# Fitting a minibinder to the loops and helices of an amidohydrolase-related protein

How does a small protein grip a surface where greasy side chains sit right beside charged ones? Covering the nonpolar patches is useful, but stripping water from an acid is costly unless the binder offers it a new partner. That is the problem at this site on an amidohydrolase-related domain-containing protein from a Candidatus Rokubacteria bacterium.

The target sequence is: MAAAGGHHVGLATVPLQSPAHAVEELSFAVRSLGLRGAMIDPNAMGRPLGDSAFDPFWKAAADLAAPIVLHPFLLEAVERFGRHYLHNLVGYPFETTLAAGSLILGGTLDRFPSLDVVLVHGGGFLPYHVGRFDRGHTTRPEARSDGASLPSTYLRRFHYDTLVQFTPALAYLVGVAGADRVLLGSDHPFWLGDPEPLRIVREAGLSKTAEAAILGGNAARLFHVKS

The starting minibinder, 89 residues long, is: SKRERLRELYIKLARLVKEGASDEELDKVLDEIAEVLGEVYGIEIERYSKNPEFMIVKSKKNPFLILIYKDGTLKVWFGPELIEKIRVD

Here is the predicted structure of the unmutated complex.
């Protein structure tokens, strides 16, 4: 369960390792249980989410107007992450970045133009390094995007939470993604409900309109929550 | 057999979720399930989470999912396969 602007939003989970079953479970959750979207791992069985095998799921999510939250979950820590909490501090943003990059480069966002995907931890490293994706697309055949446009043009297609923990980073994120794409987030215990992150939003130097949208308005709109 | 015990534990879990059992009762059954999964399949359950409509049990290392609905339906996936489907009254 997640909270959005003082509201609790129920998010499904689905067996994404089996796309056909994931479609069925998402449909049941949204239509029968009234859940407002789903939270999924940033990969399934090590497969990147931009793999066309997942297209039936992305189609179902788009058709249902059900936003999908990518919640990073490092299944197996690389040994170099074993100290200083680096599996969380580096590994989780890494998984988010990999998944988002896969959706961009795999063409998923073009195939499903109404799809809403939420990237936690401010989109990981993607907003900062998206130019690297453009360079790869331009110069390396193996990095070529299946999408219609340069990777950087897709930054505004995602939604992002505020869990970057550093005011200049949040200001940058709002500047490149748009204030309408940024949602108040919380690490513990549930997404969107923890008021502790409010300070970073208030200190980011945003217009009052942008601040109000980030603190609650955007999430309420995205998850269809009534006030 | 251990596989028969596991199915019995799945049935018990589904009933407890349907009945709205306490977290303590759920944890006890989940510990028993975790023991069998570890012994038979080498699967390590990481944790569970609940909301009013369902309960989820996942593995950290394996593509393993148990989804338990409040209507008494329990499903288990391992990789792409649905390996268990139970409905309790």
């Amino acid at each position: 369960m997640a909270a959005a602007g003082g509201h609790h939003v129920g998010l499904a989970t689905v067996p994404l390792q089996s796309p056909a079953h994931a479609v069925e479970e998402l449909s049941f959750a949204v239509r029968s249980l009234g859940l407002r979207g789903a939270m999924i791992d940033p990969n399934a069985m090590g497969r990147p989410l931009g793999d066309s095998a997942f297209d039936p799921f992305w189609k179902a999510a788009a058709d249902l107007a059900a936003p999908i939250v990518l919640h990073p979950f490092l299944l197996e820590a690389v040994e170099r992450f074993g100290r200083h909490y680096l599996h969380n501090l580096v590994g989780y943003p890494f998984e988010t970045t990999l998944a988002a990059g896969s959706l961009i480069l795999g063409g998923t966002l073009d195939r499903f133009p109404s799809l809403d995907v939420v990237l936690v931890h401010g989109g990981g490293f993607l907003p900062y390094h998206v130019g690297r994706f453009d360079r790869g697309h331009t110069t390396r055949p193996e990095a070529r995007s299946d999408g219609a446009s340069l990777p950087s043009t897709y930054l505004r297609r995602f939604h992002y939470d505020t869990l970057v923990q550093f005011t200049p980073a949040l200001a940058y994120l709002v500047g490149v993604a748009g204030a309408d794409r940024v949602l108040l987030g919380s690490d513990h215990p549930f997404w969107l409900g923890d008021p502790e992150p409010l300070r970073i939003v208030r200190e980011a130097g945003l217009s009052k309109t942008a601040e109000a949208a980030i603190l609650g308005g955007n999430a309420a709109r995205l998850f269809h929550v009534k006030s | 057999s251990k596989r028969e015990r596991l199915r019995e534990l799945y049935i018990k879990l589904a009933r407890l979720v349907k009945e709205g059992a306490s977290d303590e009762e759920l944890d006890k059954v989940l510990d028993e399930i975790a023991e069998v999964l570890g012994e038979v399949y080498g699967i390590e359950i990481e944790r569970y989470s609940k909301n009013p409509e369902f309960m989820i049990v996942k593995s950290k290392k394996n593509p393993f999912l148990i989804l338990i609905y409040k209507d008494g339906t329990l499903k288990v996936w391992f990789g792409p396969e649905l390996i268990e489907k139970i409905r309790v009254d």

The target's helices supply His21, Glu25, Phe28 and Leu33, while its loops supply the stretch from Leu11 to Ser18, along with Asp41, Met45 and Phe73. The binder faces them with its β-strands and connecting loops.

All structures and binding effects here are computed predictions, and none is measured. Each trial alters the current lead, the best design so far, and is compared with it.

## 1. What does tyrosine do at position 77?

With W77Y, predicted affinity decreases. The binder's Trp77, on strand 4, rests against the target's Pro15, His21 and Glu25 and hydrogen bonds to His21. The tyrosine variant cannot be placed reliably on the target. Its smaller ring and differently positioned donor probably cannot do both jobs.

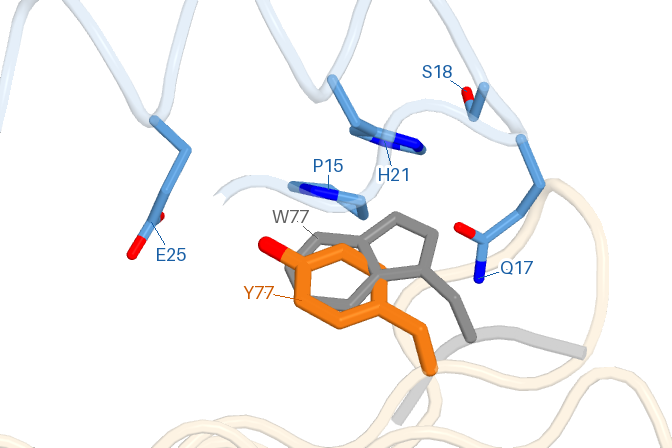
W77Y near the target's Pro15, His21 and Glu25, with the old side chain in gray, the new one in orange and target residues in blue. These views use one predicted model apiece and draw its polar contacts as dashes; the text counts only contacts that most of the models share.

## 2. How does an acid fare at position 82?

L82E lowers predicted affinity. Leu82, on the binder's strand 5, only grazes the target's His21, yet the glutamate variant has no dependable binding mode. So light a contact does little to explain the result.

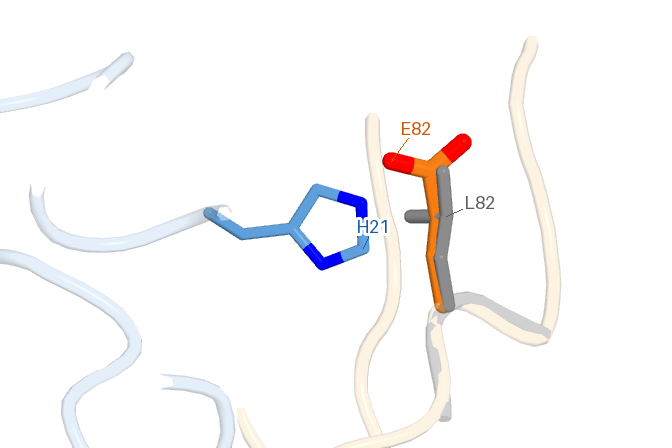
L82E beside the target's His21, with the variant overlaid on the earlier design's pose.

## 3. What happens when Pro63 becomes glycine?

Predicted affinity increases sharply with P63G. Pro63, on the binder's strand 3, leans on the target's Met45, whereas Gly63 makes a backbone hydrogen bond to Gln17. The binder's Lys60 also gains contact with the target's Phe73 and a salt bridge to Asp41.

Proline restricts the backbone and has no amide hydrogen, so removing it plausibly lets this segment settle against the target. This design becomes the current lead.

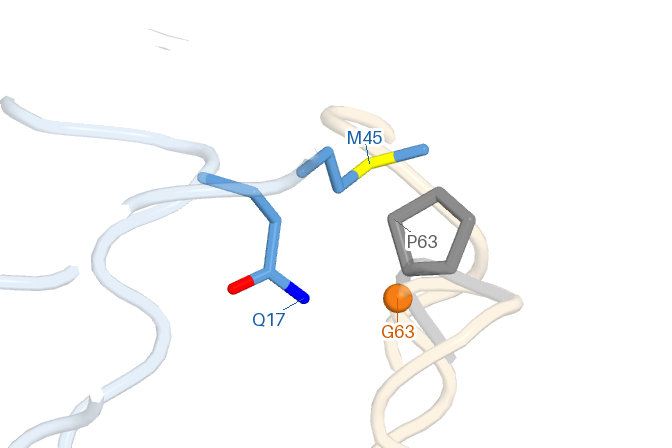
P63G with the target's Gln17 and Met45.

## 4. Can glutamate stand in for Leu65?

L65E brings a large decrease in predicted affinity. The binder's Leu65, on strand 3, covers the target's Thr13 and Pro15, and with glutamate the modelled placement becomes uncertain. The likely trouble is a charge pressed onto a mostly nonpolar patch with nothing to balance it.

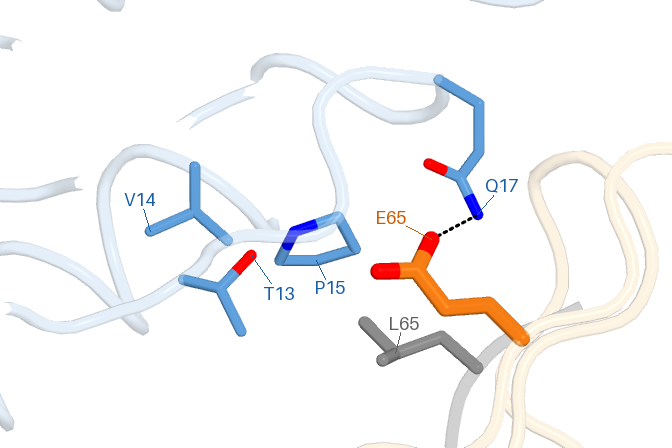
L65E near the target's Thr13, Val14, Pro15 and Gln17.

## 5. Lysine or histidine at position 75?

Under K75H, predicted affinity falls steeply. The binder's Lys75, on strand 4, forms a salt bridge with the target's Glu25, while histidine makes only a hydrogen bond. The binder also shifts, and its Lys60 loses Asp41 and Phe73. A shorter, mostly neutral side chain seems a poor substitute for lysine's reach and charge.

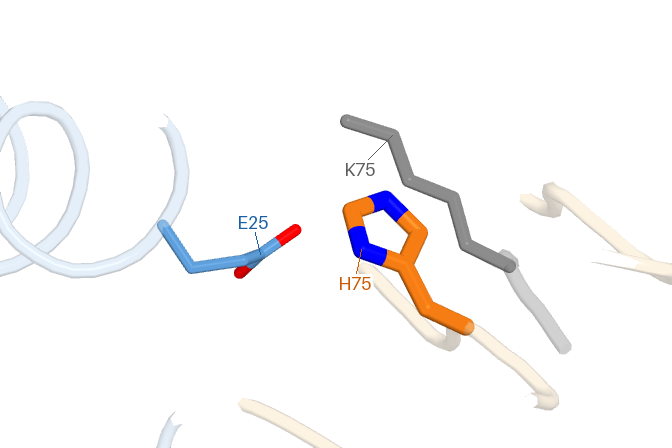
K75H opposite the target's Glu25.

## 6. What do Thr58 and Ile79 do together?

The pair K58T and G79I decreases predicted affinity by a wide margin. In the current lead, Lys58 on strand 2 pairs with the target's Asp41, and the loop residue Gly79 hydrogen bonds through its backbone to Gln17. The variant yields no trustworthy complex. Losing the charge or crowding the loop could each be responsible.

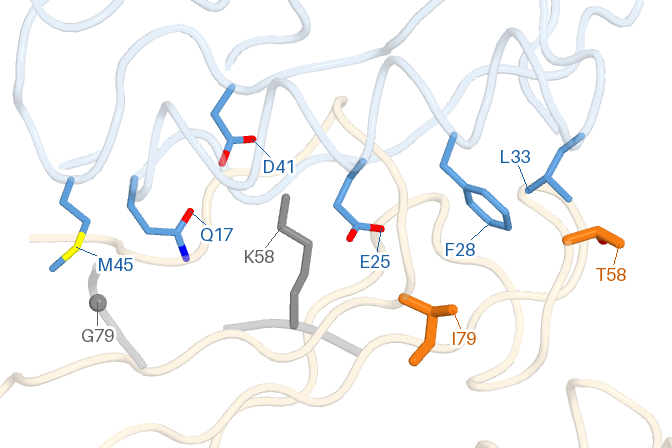
K58T and G79I overlaid on the earlier design's pose, with target residues including Gln17, Asp41 and Met45.

## 7. What if two aromatic rings change size?

When F54W joins W77H, predicted affinity drops heavily. The binder's Phe54, on strand 2, sits against the target's Ala12 and Leu35, and Trp77 spans Pro15, His21 and Glu25. No convincing placement emerges for the variant. Shrinking residue 77 may hurt, as in trial 1, but the larger ring at 54 could also be at fault.

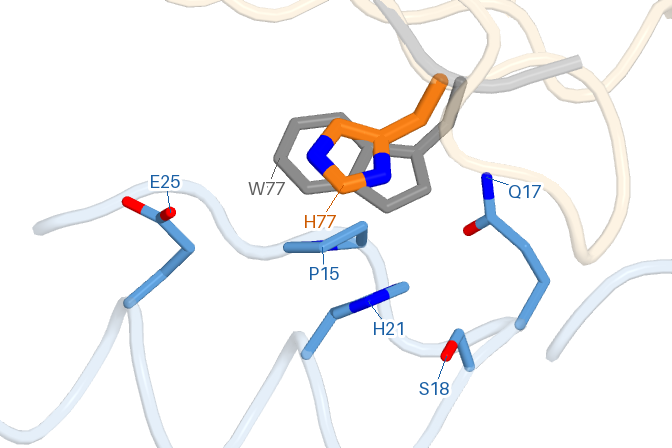
W77H near the target's Pro15, His21 and Glu25.

## 8. How do Phe79 and Ser82 combine?

Predicted affinity decreases greatly with G79F and L82S. The binder's Gly79 bonds to the target's Gln17 and Leu82 brushes His21, but the variant's position is too uncertain to read contacts from. As in trial 6, the loop may need glycine's compactness and flexibility, though neither trial changes it alone.

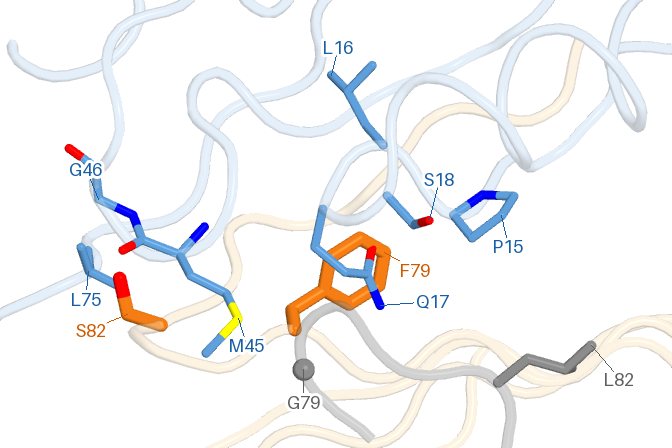
G79F and L82S overlaid on the earlier design's pose, with target residues including Pro15, Gln17 and Ser18.

## 9. What follows from methionine at 53 and serine at 56?

Together, E53M and I56S produce a large increase in predicted affinity. The binder's loop residue 53 touches the target's Leu33 before and after, just as residue 56 on strand 2 stays against Thr13. The binder's Phe54 now reaches Thr13 too.

Methionine is a more natural neighbor for leucine than a carboxylate is, and a small serine may let the strand sit closer. Neither swap can be credited alone, and both carry forward into the current lead.

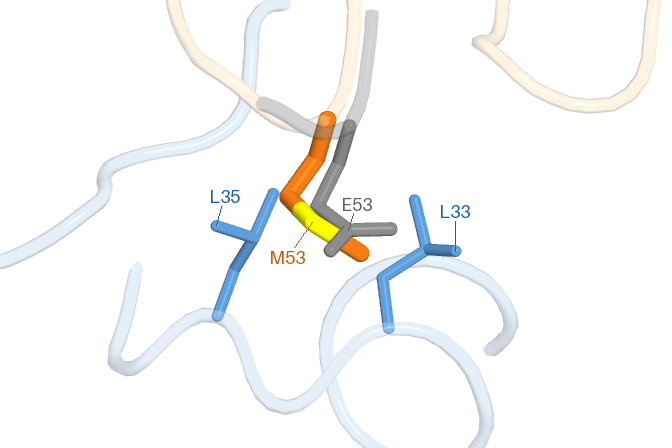
E53M beside the target's Leu33 and Leu35.

## 10. How does strand 3 respond to Tyr64 and Val65?

F64Y with L65V decreases predicted affinity. The binder's Phe64 skims the target's Gln17, while tyrosine finds no lasting contact. Val65 gives up leucine's hold on Thr13 and Pro15 and only grazes Gln17.

The binder's Ser56 gains a hydrogen bond to Thr13, but Lys60 lets go of Asp41. Valine may be too short, although the tyrosine could contribute.

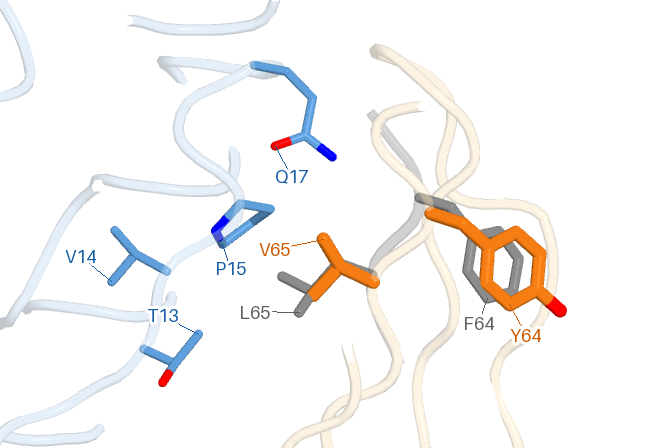
F64Y and L65V near the target's Thr13, Pro15 and Gln17.

## 11. Does the branching of residue 65 matter?

Predicted affinity goes down with L65I. Isoleucine keeps the contact with the target's Pro15 but misses Thr13, and the binder's Asn51 loses touch with the target's Met1. Since leucine and isoleucine are isomers, shape is the likely cause. Like valine, isoleucine branches close to the backbone, which may keep it from spanning the patch.

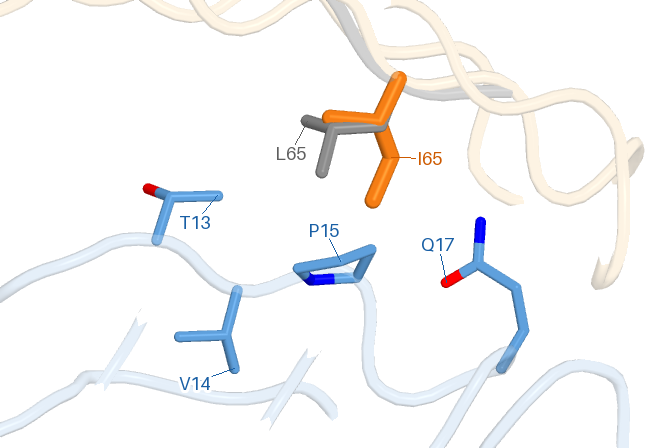
L65I near the target's Thr13, Val14 and Pro15.

## 12. What does a ring do at position 82?

L82F leads to a decrease in predicted affinity. Like leucine, phenylalanine hardly meets the target's His21, and elsewhere the binder's Lys60 loses its salt bridge to Asp41. Local contacts offer no explanation. With glutamate also disfavored, Leu82 may matter for the binder's own packing.

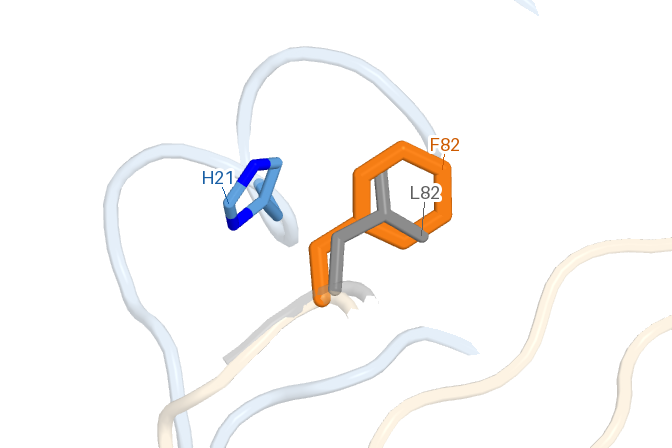
L82F next to the target's His21.

## 13. What comes of Glu51 and Trp60?

The swaps N51E and K60W increase predicted affinity. On the binder's strand 1, Glu51 keeps asparagine's contact with the target's Met1 and adds a hydrogen bond to its backbone. In the binder's loop, Trp60 replaces lysine's salt bridge to Asp41 with a hydrogen bond and still lies against Asp41 and Phe73.

An indole offers both a donor and a broad face, which could suit an acid beside an aromatic ring. Either swap may drive the gain, and both enter the current lead.

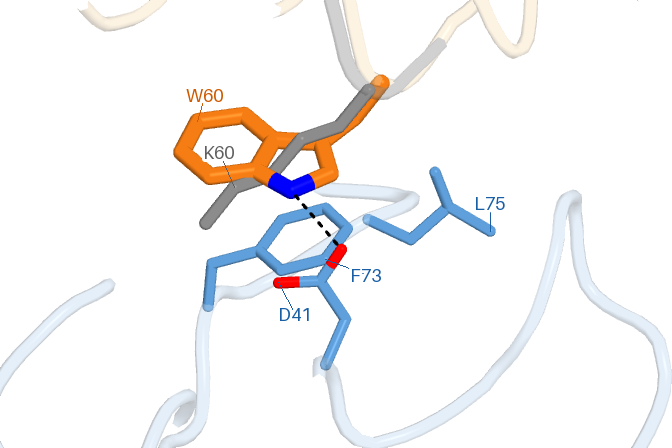
K60W with the target's Asp41, Phe73 and Leu75.

## 14. Tryptophan or proline at position 60?

W60P leaves predicted affinity essentially unchanged. Proline still touches the target's Asp41 and Phe73, without the hydrogen bond. The binder's Arg47 gains a salt bridge to Asp41, while its Leu67 loses Thr13. Tryptophan's bond therefore looks dispensable, perhaps because arginine compensates. The current lead keeps Trp60.

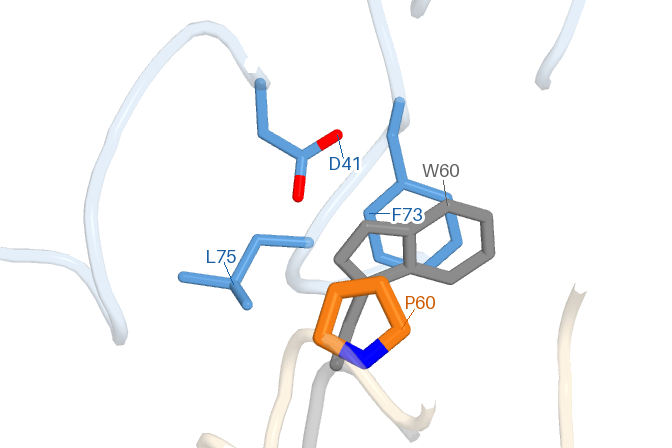
W60P with the target's Asp41, Phe73 and Leu75.

## 15. What does lysine do in place of Gly63?

With G63K, predicted affinity decreases. Lys63 retains the backbone bond to the target's Gln17, adds a salt bridge to Asp41 and touches Ala44 and Met45. However, the binder's Trp60 loses its hydrogen bond to Asp41, and Leu67 slips off Thr13.

Trial 14 tolerates those same losses, so they are an incomplete explanation. Glycine's small size or backbone freedom may be worth more than the added contacts.

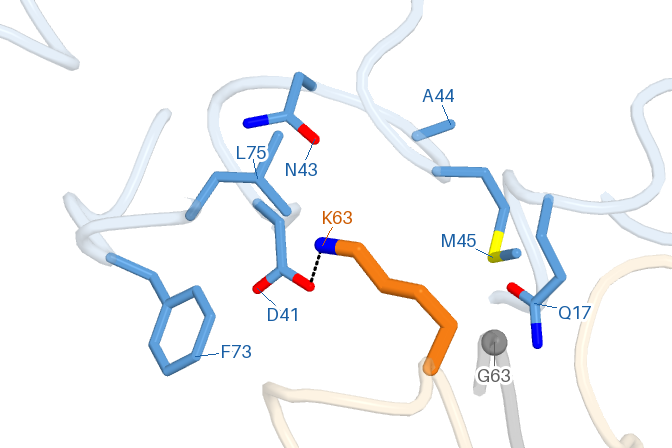
G63K among the target's Gln17, Asp41, Ala44 and Met45.

## What this target wants from a binder

The best design comes from trial 13 and carries N51E, E53M, I56S, K60W and P63G. Its predicted affinity is far above that of the start, and its interface is modelled with confidence.

Its sequence is: SKRERLRELYIKLARLVKEGASDEELDKVLDEIAEVLGEVYGIEIERYSKEPMFMSVKSWKNGFLILIYKDGTLKVWFGPELIEKIRVD

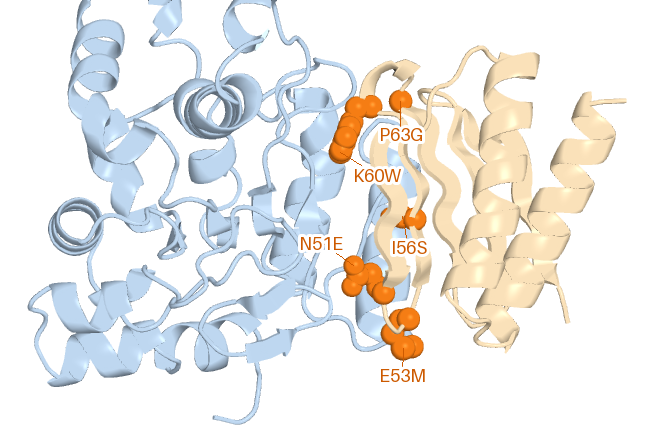
The final complex, with the target in pale blue, the binder in pale orange and side chains that differ from the start as orange spheres.

The predictions favor well-shaped nonpolar cover for the target's loop from Leu11 to Pro15, supplied by the binder's Phe54, Leu65 and Leu67. Trp77 bridges from that loop to His21 and Glu25. The target's acids are best given partners: the binder's Lys75 and Tyr69 serve Glu25, and Lys58 serves Asp41, although Tyr69 is never varied and Lys58 never alone.

Glycine is favored at binder position 63, where the backbone meets the target's Gln17. Met53 with Ser56, and Glu51 with Trp60, are supported as pairs, and proline does about as well at 60.

The predictions argue against a charge or early branching at binder position 65, a smaller ring at 77, histidine at 75, and proline or lysine at 63. They also favor keeping Leu82 and, more tentatively, avoiding bulk at Gly79.